Q: The target is a STAS domain-containing protein from Terriglobus albidus: MTPMSIRKRAVNILQLPGQISSSSHAEILRRLKLAVQSGHPRFVLDCSRIEVMGAEEIQFILSCLEEAMKHNGDVRLAAVTPEARAVLQNAGISRLFEIYGSTESAIHSYQVRPASMAPLYSETAETQPDSEYAA

The starting nanobody, numbered sequentially, is: QVQLVESGGGLVQPGGSLRLSCAASGFKVSDAFMYWVRQAPGKGPEWLSHMFKDSDVAKYTDSVKGRFTISRDNAKNTLYLQMNSLKPDDTAVYYCVALDLPGSIDIYWGQGTQVTVSS

In silico complex, binder last:
């Protein structure tokens, strides 16, 4: 196993649809579970198409995080709108996730803080709305 | 009908322990995403620990990690927070919260239980 190969190829990028239907939930979660089972439990969810963060979207991202964490992985969110960020804060779950302004920043964060070497989340990093700030 | 009722709060000396209980009705605790949050006087809410519904996976904020333990008893349909090595800064109202329940889009809060750590 090459170190560069693991770090870069282990980061899975999933662009979420603007709304999570029951069928898209099942399909995307199935893909995530297969990647986790193959030893790749590091994810970036691109949230750029989500304008309204509703209950279905919350249920989905929590399910993704749980599955990744079972295998010492993580789910990091990219391109979350300010409105969607506020919904996550009001639900009391925003601090479960590292949130980045772009997919590139979220992917790069795994180089700086790989899931296997860092806590899954930490209170020491005040979660900021600023897209480039890591939790 | 969904209901969450916290209990087990009280007055305790620094270094002491308390166990909070959150009795749930209207759903199974194993079918929900549940967490503990506290609110100290004059401060915003602080989430403490989350428990995921499909496993015993739990996450903790740094301020309580190693001192607090979240757990559940599915037979009693109850979520717990074991609090050890309590400090005055732990003084707050402690709330139990549930979301991601089958058939519901709502977030459910208990009424809270007061914990006071004072010598």
């Amino acid at each position: 196993m090459t170190p560069m190969s693991i770090r870069k190829r282990a980061v899975n990028i999933l662009q979420l649809p603007g709304q999570i239907s029951s069928s898209s939930h099942a399909e995307i979660l199935r893909r995530l579970k297969l990647a986790v089972q193959s030893g790749h439990p590091r994810f970036v969810l691109d949230c750029s198409r989500i304008e309204v963060m509703g209950a279905e979207e919350i249920q989905f991202i929590l399910s993704c995080l749980e599955e990744a964490m079972k295998h010492n992985g993580d789910v990091r969110l990219a391109a979350v709108t300010p409105e969607a960020r506020a919904v996550l804060q009001n639900a009391g779950i925003s601090r479960l996730f590292e949130i980045y302004g772009s997919t590139e920043s979220a992917i790069h964060s795994y180089q700086v803080r790989p899931a296997s070497m860092a806590p899954l989340y930490s209170e020491t990093a005040e979660t900021q709305p600023d897209s480039e700030y890591a939790a | 009908q969904v209901q969450l009722v916290e209990s087990g709060g009280g007055l305790v000396q620094p270094g002491g322990s308390l166990r909070l209980s959150c009795a749930a009705s209207g759903f199974k605790v194993s079918d929900a995403f549940m967490y503990w949050v506290r609110q100290a006087p004059g401060k915003g809410p602080e989430w403490l620990s989350h428990m995921f519904k499909d496993s015993d996976v739990a996450k903790y904020t740094d301020s309580v990690k190693g001192r607090f333990t979240i757990s559940r008893d599915n037979a009693k349909n109850t979520l717990y927070l074991q609090m050890n090595s309590l400090k005055p800064d732990d003084t707050a109202v402690y709330y139990c919260v549930a979301l991601d329940l089958p058939g519901s889009i709502d977030i459910y809060w208990g009424q809270g239980t007061q914990v006071t750590v004072s010598s």

A: All structures and effects on binding here are computed, not measured.

Q: What comes of leucine in place of the binder's Val57, glycine in place of Ser104 and glutamine in place of Ile107? Val57 touches target Met69 and Lys70, Ile107 touches target Ala91, and Ser104 has no steady partner.

A: Predicted affinity is higher, and this design becomes the incumbent. In a shifted pose, Leu57 meets target Glu66, Lys70, Pro119 and Tyr121, while Gln107 hydrogen-bonds to the target backbone at Asn90 and Ala91. Longer reach and new polar bonds may both help.

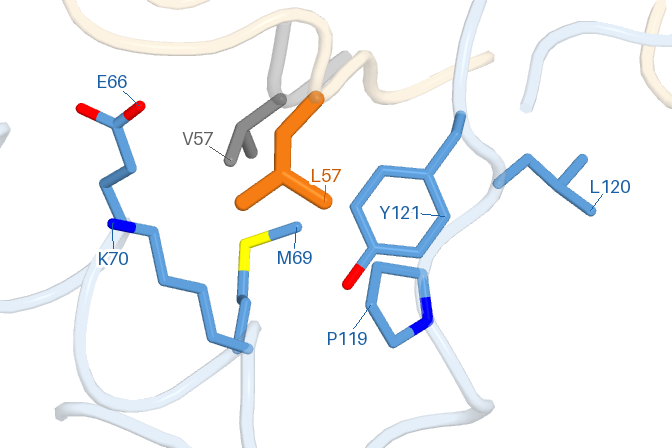
Leucine (orange) in place of Val57 (gray), with target Glu66, Lys70, Pro119 and Tyr121 (blue). Only one of the repeated predictions is pictured each time, with dashes for its possible hydrogen bonds; a bond that most other predictions lack is treated as absent in the text.

Q: And asparagine in place of Asp56, which grazes target Tyr121, with valine in place of Leu99, which rests on target Ala91?

A: This is expected to be a much weaker binder. No reliable pose emerges, so contacts cannot explain why.

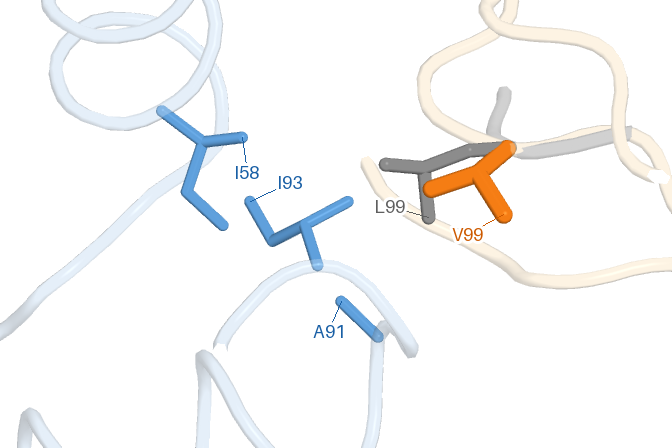
Valine in place of Leu99, overlaid on the incumbent's pose near target Ile58, Ala91 and Ile93.

Q: What about isoleucine in place of Phe52, threonine in place of Ser55 and tryptophan in place of Leu57? These CDR2 residues line the target helix from Leu65 to Lys70, with Ser55 hydrogen-bonding to its Glu66.

A: The design is predicted to bind much more weakly and cannot be placed with confidence. The new shapes may fit that helix poorly.

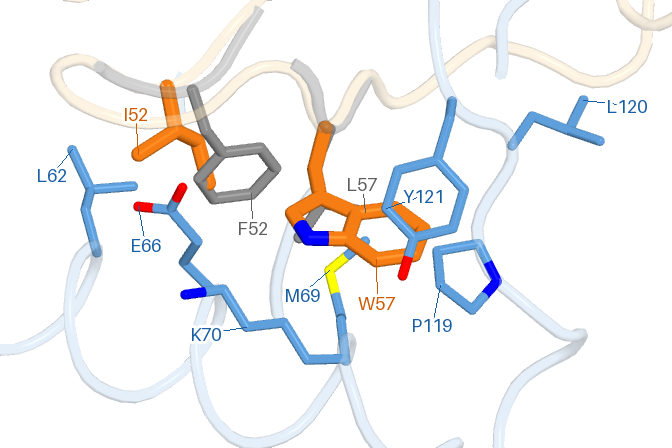
Tryptophan in place of Leu57 and isoleucine in place of Phe52, overlaid near target Glu66 and Met69.

Q: Suppose we put arginine in place of both Ala58 and Lys59, and methionine in place of Leu101? Ala58 makes only glancing contacts, Lys59 lies against target Met69 and Leu96, and Leu101 against target Ile58 and Gln59.

A: Predicted affinity is lower. Arg59 additionally reaches target Met117 and Leu120 but loses lysine's hydrogen bond to the target's Leu96 backbone. Neither Arg58 nor Met101 holds a steady contact. The losses plausibly outweigh the added packing.

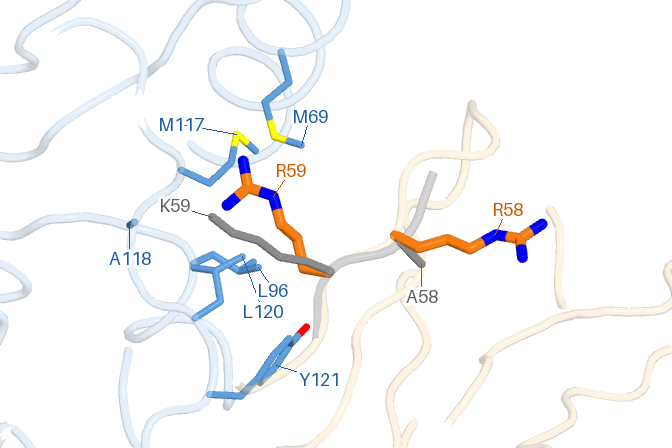
Arginine in place of Lys59 and Ala58, with target Met69, Leu96, Met117 and Leu120.

Q: How about arginine in place of Ser55, phenylalanine in place of Leu57 and isoleucine in place of Leu101? The first two contact target Glu66, the third target Ile58 and Gln59.

A: The combination is predicted to be strongly deleterious. Without a dependable pose, crowding in CDR2 is only a guess.

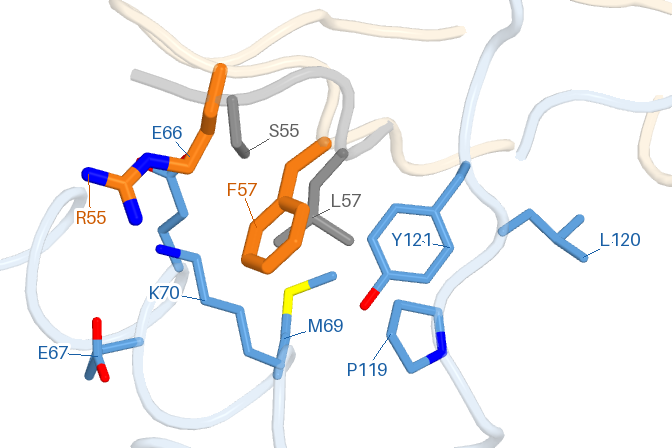
Phenylalanine in place of Leu57 and arginine in place of Ser55, overlaid near target Glu66 and Lys70.

Q: Consider phenylalanine in place of Tyr35, aspartate in place of Leu57, and tyrosine in place of both Leu99 and Ile105. Tyr35 hydrogen-bonds to the backbone of target Ala91, which Leu99 also touches. Leu57 reaches target Pro119, and Ile105 target Ala55.

A: Predicted affinity is far lower, with no trustworthy pose. Phenylalanine lacks the bonding hydroxyl, and aspartate brings negative charge near target Glu66. Either could contribute.

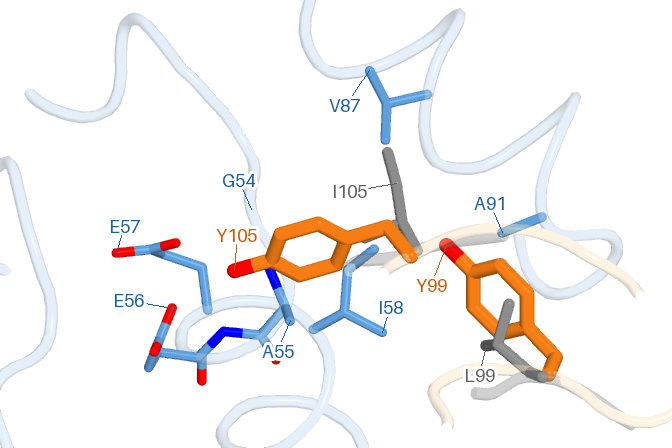
Tyrosine in place of Ile105 and Leu99, overlaid near target Ala55, Ile58 and Ala91.

Q: And leucine in place of Tyr35, tyrosine in place of both Lys53 and Leu57, and valine in place of Leu99? Tyr35 and Leu99 share target Ala91, Lys53 brushes target Gln59 and Glu66, and Leu57 reaches target Tyr121.

A: A much weaker binder is expected. Its placement is uncertain, though losing the Tyr35 hydroxyl is again a suspect.

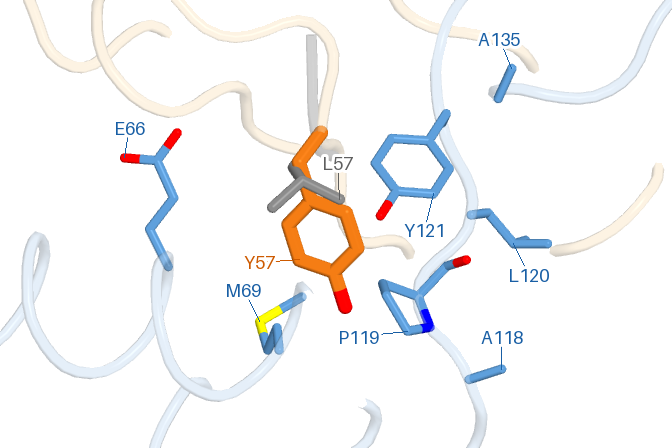
Tyrosine in place of Leu57, overlaid near target Glu66, Met69 and Tyr121.

Q: What of tryptophan in place of Leu57, between target Lys70 and Tyr121, and histidine in place of Lys59, which bonds to the target's Leu96 backbone?

A: The design is predicted to bind far more weakly, and no convincing pose appears. The rings may suit these sites less than leucine and flexible lysine do.

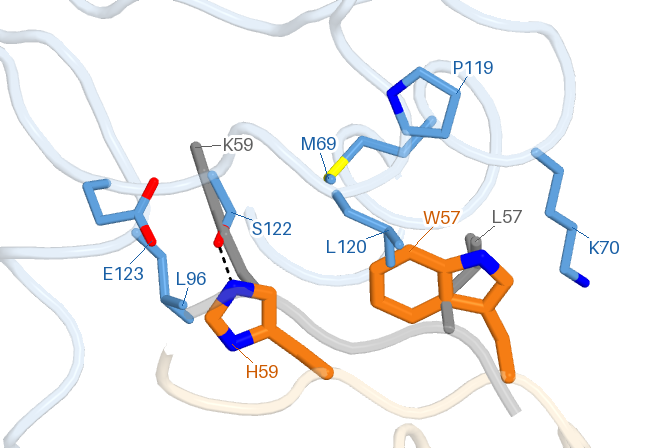
Tryptophan in place of Leu57 and histidine in place of Lys59, with target Met69, Lys70 and Leu96.

Q: What happens with leucine in place of Ala32, which has no steady contact, and glutamate in place of Ser55, which hydrogen-bonds to target Glu66?

A: The pair is predicted to be beneficial and is carried forward. Neither new residue steadily touches the target, but the pose shifts. Binder Asp54 gains a backbone hydrogen bond to target Glu66 and contact with target Lys70, and Leu57 gains target Met69. The benefit may be indirect.

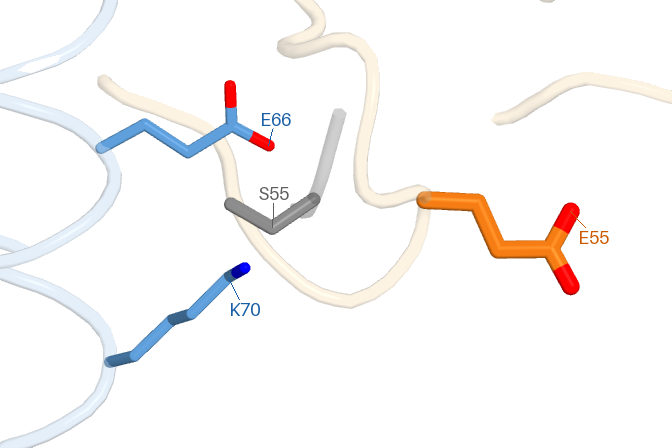
Glutamate in place of Ser55, with target Glu66 and Lys70.

Q: Next is glycine in place of both Asp54 and Asp56, threonine in place of Ala58 and serine in place of Pro102. Asp54 bonds to target Glu66 but sits near its like charge. Ala58 grazes target Met69, and the others lack steady partners.

A: This is expected to be a stronger binder and becomes the incumbent. The new residues touch the target lightly at most, but binder Phe52 gains target Leu62 and Lys53 hydrogen-bonds to target Gln59. Binder Glu55 now lies near target Glu66, yet forms a salt bridge with target Lys70. A less acidic, more flexible CDR2 may settle better on this helix.

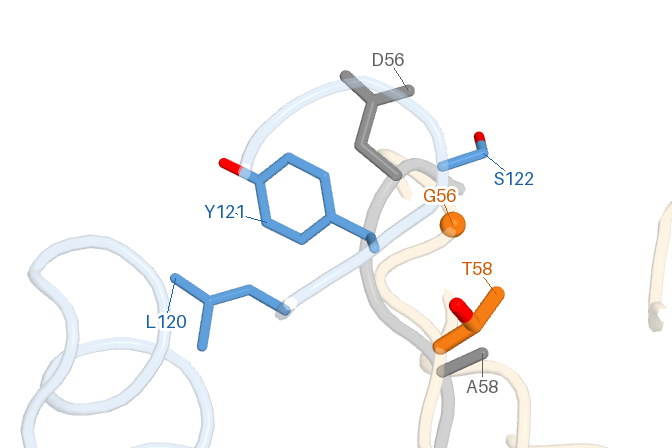
Threonine in place of Ala58 and glycine in place of Asp56, with target Leu120, Tyr121 and Ser122.

Q: What about leucine in place of Glu55, alanine in place of Gly56 and serine in place of Gly104? Glu55 pairs with target Lys70, and the glycines skim target Tyr121 and Ala55, respectively.

A: It is predicted to bind more weakly. Leu55 rests on target Glu66 without the salt bridge, while binder Phe52 loses target Leu62 and Leu57 loses target Glu66. Lost charge pairing or reduced flexibility could be responsible.

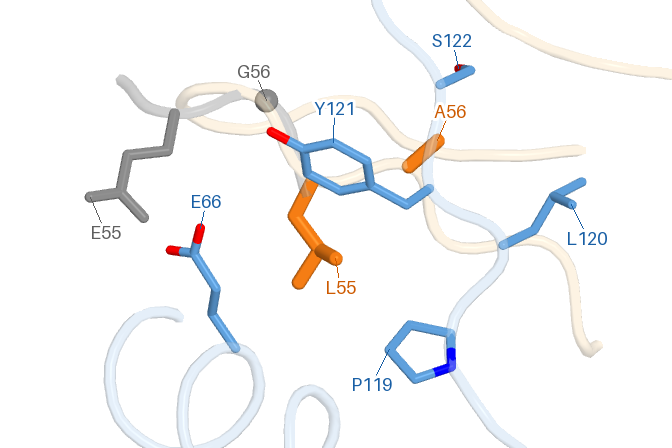
Leucine in place of Glu55 and alanine in place of Gly56, with target Glu66 and Tyr121.

Q: And leucine in place of Thr58, isoleucine in place of Lys59 and alanine in place of Leu101? Thr58 brushes target Leu120, Lys59 bonds to target Leu96, and Leu101 covers target Ala55, Ile58 and Gln59.

A: Predicted affinity is much lower. Leu58 gains a backbone hydrogen bond with target Glu123, and Ala101 one with target Gln59. However, Ile59 loses the bond to target Leu96, Ala101 misses target Ile58, and binder Phe52 leaves target Leu65. The new bonds apparently do not compensate.

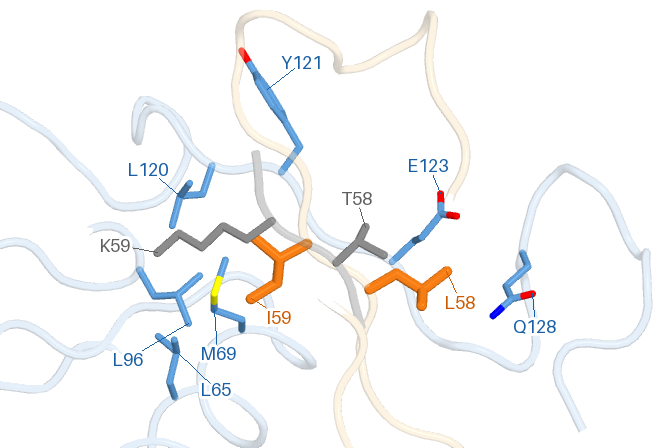
Isoleucine in place of Lys59 and leucine in place of Thr58, with target Leu96, Glu123 and Gln128.

Q: Take serine in place of Thr58, phenylalanine in place of both Leu99 and Leu101, and leucine in place of Ile105. Thr58 and Leu99 make only light contacts, while Leu101 and Ile105 share target Ala55 and Ile58.

A: These substitutions are predicted to be strongly deleterious. Phe101 extends to target Leu62 and Ala91, but Leu105 keeps only target Ala55. Binder Lys53 and Gln107 lose their bonds to target Gln59 and Ala91, respectively. The extra bulk may push the binder out of register.

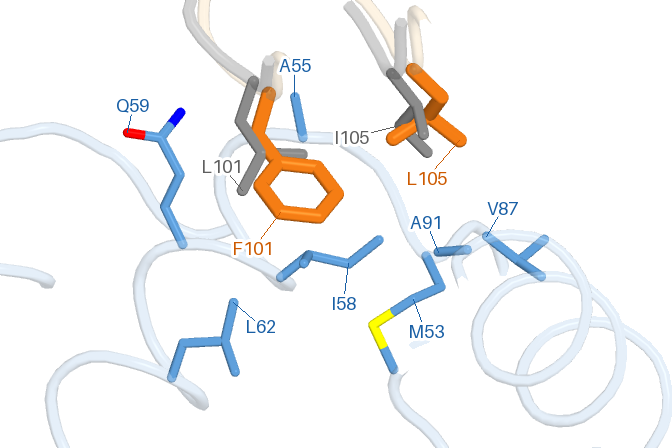
Phenylalanine in place of Leu101 and leucine in place of Ile105, with target Ala55, Ile58 and Leu62.

Q: What follows from phenylalanine in place of both Tyr35 and Leu99, with methionine in place of Phe52? Tyr35 bonds to target Ala91, Leu99 grazes it, and Phe52 spans target Leu62, Leu65, Glu66 and Met69.

A: The result is expected to be a far weaker binder. Phe35 and Phe99 meet target Ile93, but the hydroxyl's bond is gone, Met52 retains only target Leu65, and binder Phe33 loses target Ile93 and Leu96. The hydrophobic center seems to loosen.

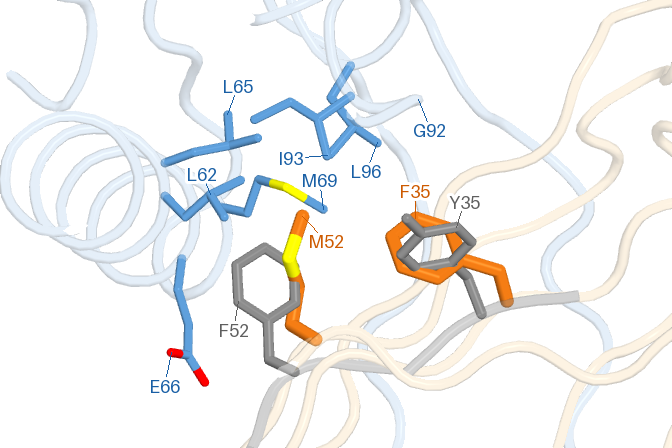
Methionine in place of Phe52 and phenylalanine in place of Tyr35, with target Leu65 and Ile93.

Q: How about valine in place of both Leu57 and Ile105, arginine in place of Lys59 and glutamate in place of Leu99? Leu57 and Lys59 flank target Met69, Ile105 covers target Gly54, Ala55 and Ile58, and Leu99 skims target Ala91 and Ile93.

A: It is predicted to bind much more weakly, with no reliable placement. Shorter side chains and a charge beside a nonpolar patch are possible causes.

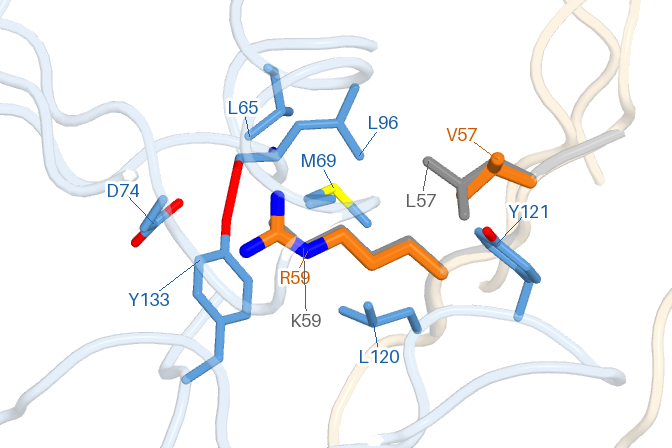
Arginine in place of Lys59 and valine in place of Leu57, overlaid near target Met69, Leu96 and Tyr121.

Q: And just phenylalanine in place of Tyr35, the partner of target Ala91 and Gly92, with methionine in place of Phe52, on the target helix around Leu65?

A: Predicted affinity is lower than the incumbent's. Phe35 trades the hydrogen bond for contact with target Ile93, Met52 touches only target Leu62 and Glu66, and binder Phe33 again loses contacts. The drop is smaller than when Phe99 accompanies this pair, suggesting that ring adds its own cost there.

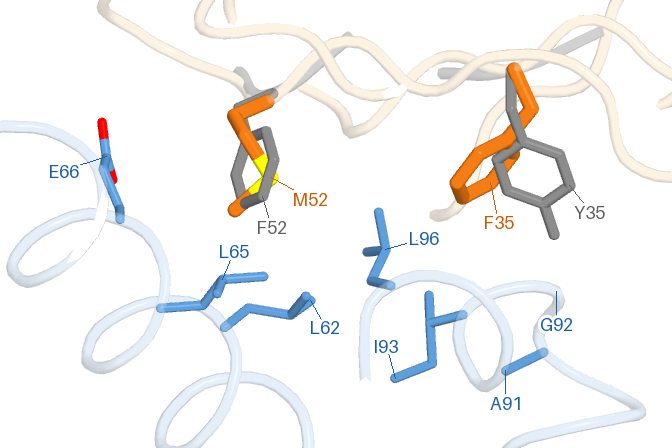
Methionine in place of Phe52 and phenylalanine in place of Tyr35, with target Leu62, Glu66 and Ile93.

Q: What of asparagine in place of Phe52, on that same helix, and serine in place of Lys53, which hydrogen-bonds to target Gln59?

A: The pair is predicted to be strongly deleterious. Both new residues merely brush target Glu66, and binder His50 loses its bond to the target's Gly92 backbone. Small polar side chains probably leave the helix's hydrophobic face poorly covered.

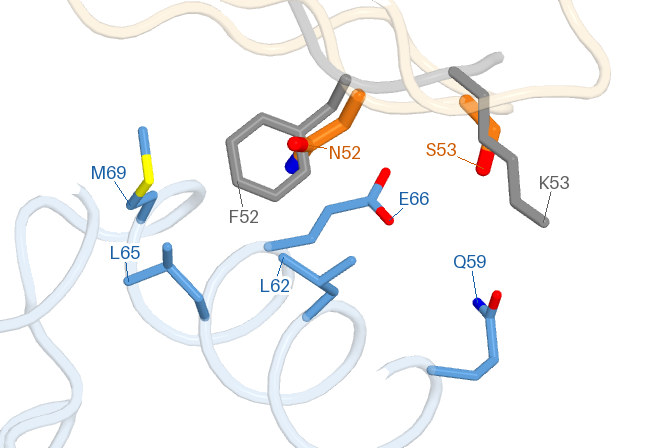
Asparagine in place of Phe52 and serine in place of Lys53, with target Gln59, Leu62 and Glu66.

Q: Which design is best overall?

A: The incumbent, carrying Leu32, Gly54, Glu55, Gly56, Leu57, Thr58, Ser102, Gly104 and Gln107, has a confidently modelled interface and is predicted to bind far more tightly than the start. Its sequence is: QVQLVESGGGLVQPGGSLRLSCAASGFKVSDLFMYWVRQAPGKGPEWLSHMFKGEGLTKYTDSVKGRFTISRDNAKNTLYLQMNSLKPDDTAVYYCVALDLSGGIDQYWGQGTQVTVSS

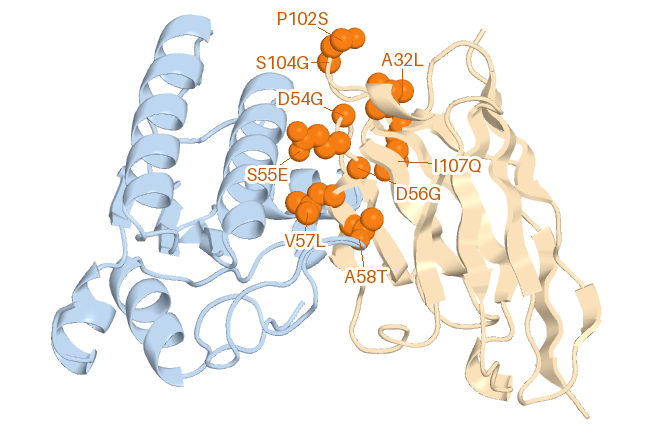
The final complex, with the target pale blue, the binder pale orange and substituted side chains as orange spheres.

Q: What does this target want from a binder?

A: The predictions favor hydrophobic cover for its helices: aromatic binder Phe33 and Phe52 around target Leu62, Leu57 beside target Met69, and aliphatic Leu101 and Ile105 over target Ala55 and Ile58. They also favor hydrogen-bonding side chains, with binder Tyr35, His50, Lys59 and Gln107 meeting the target backbone between Asn90 and Leu96, and Lys53 reaching target Gln59 from a flexible, less acidic CDR2.

They disfavor designs with rings or aspartate at binder position 57, or with replacements for its Tyr35, Phe52, Lys59, Leu99 or Leu101. Because the substitutions come in groups, these single-position preferences remain inferences.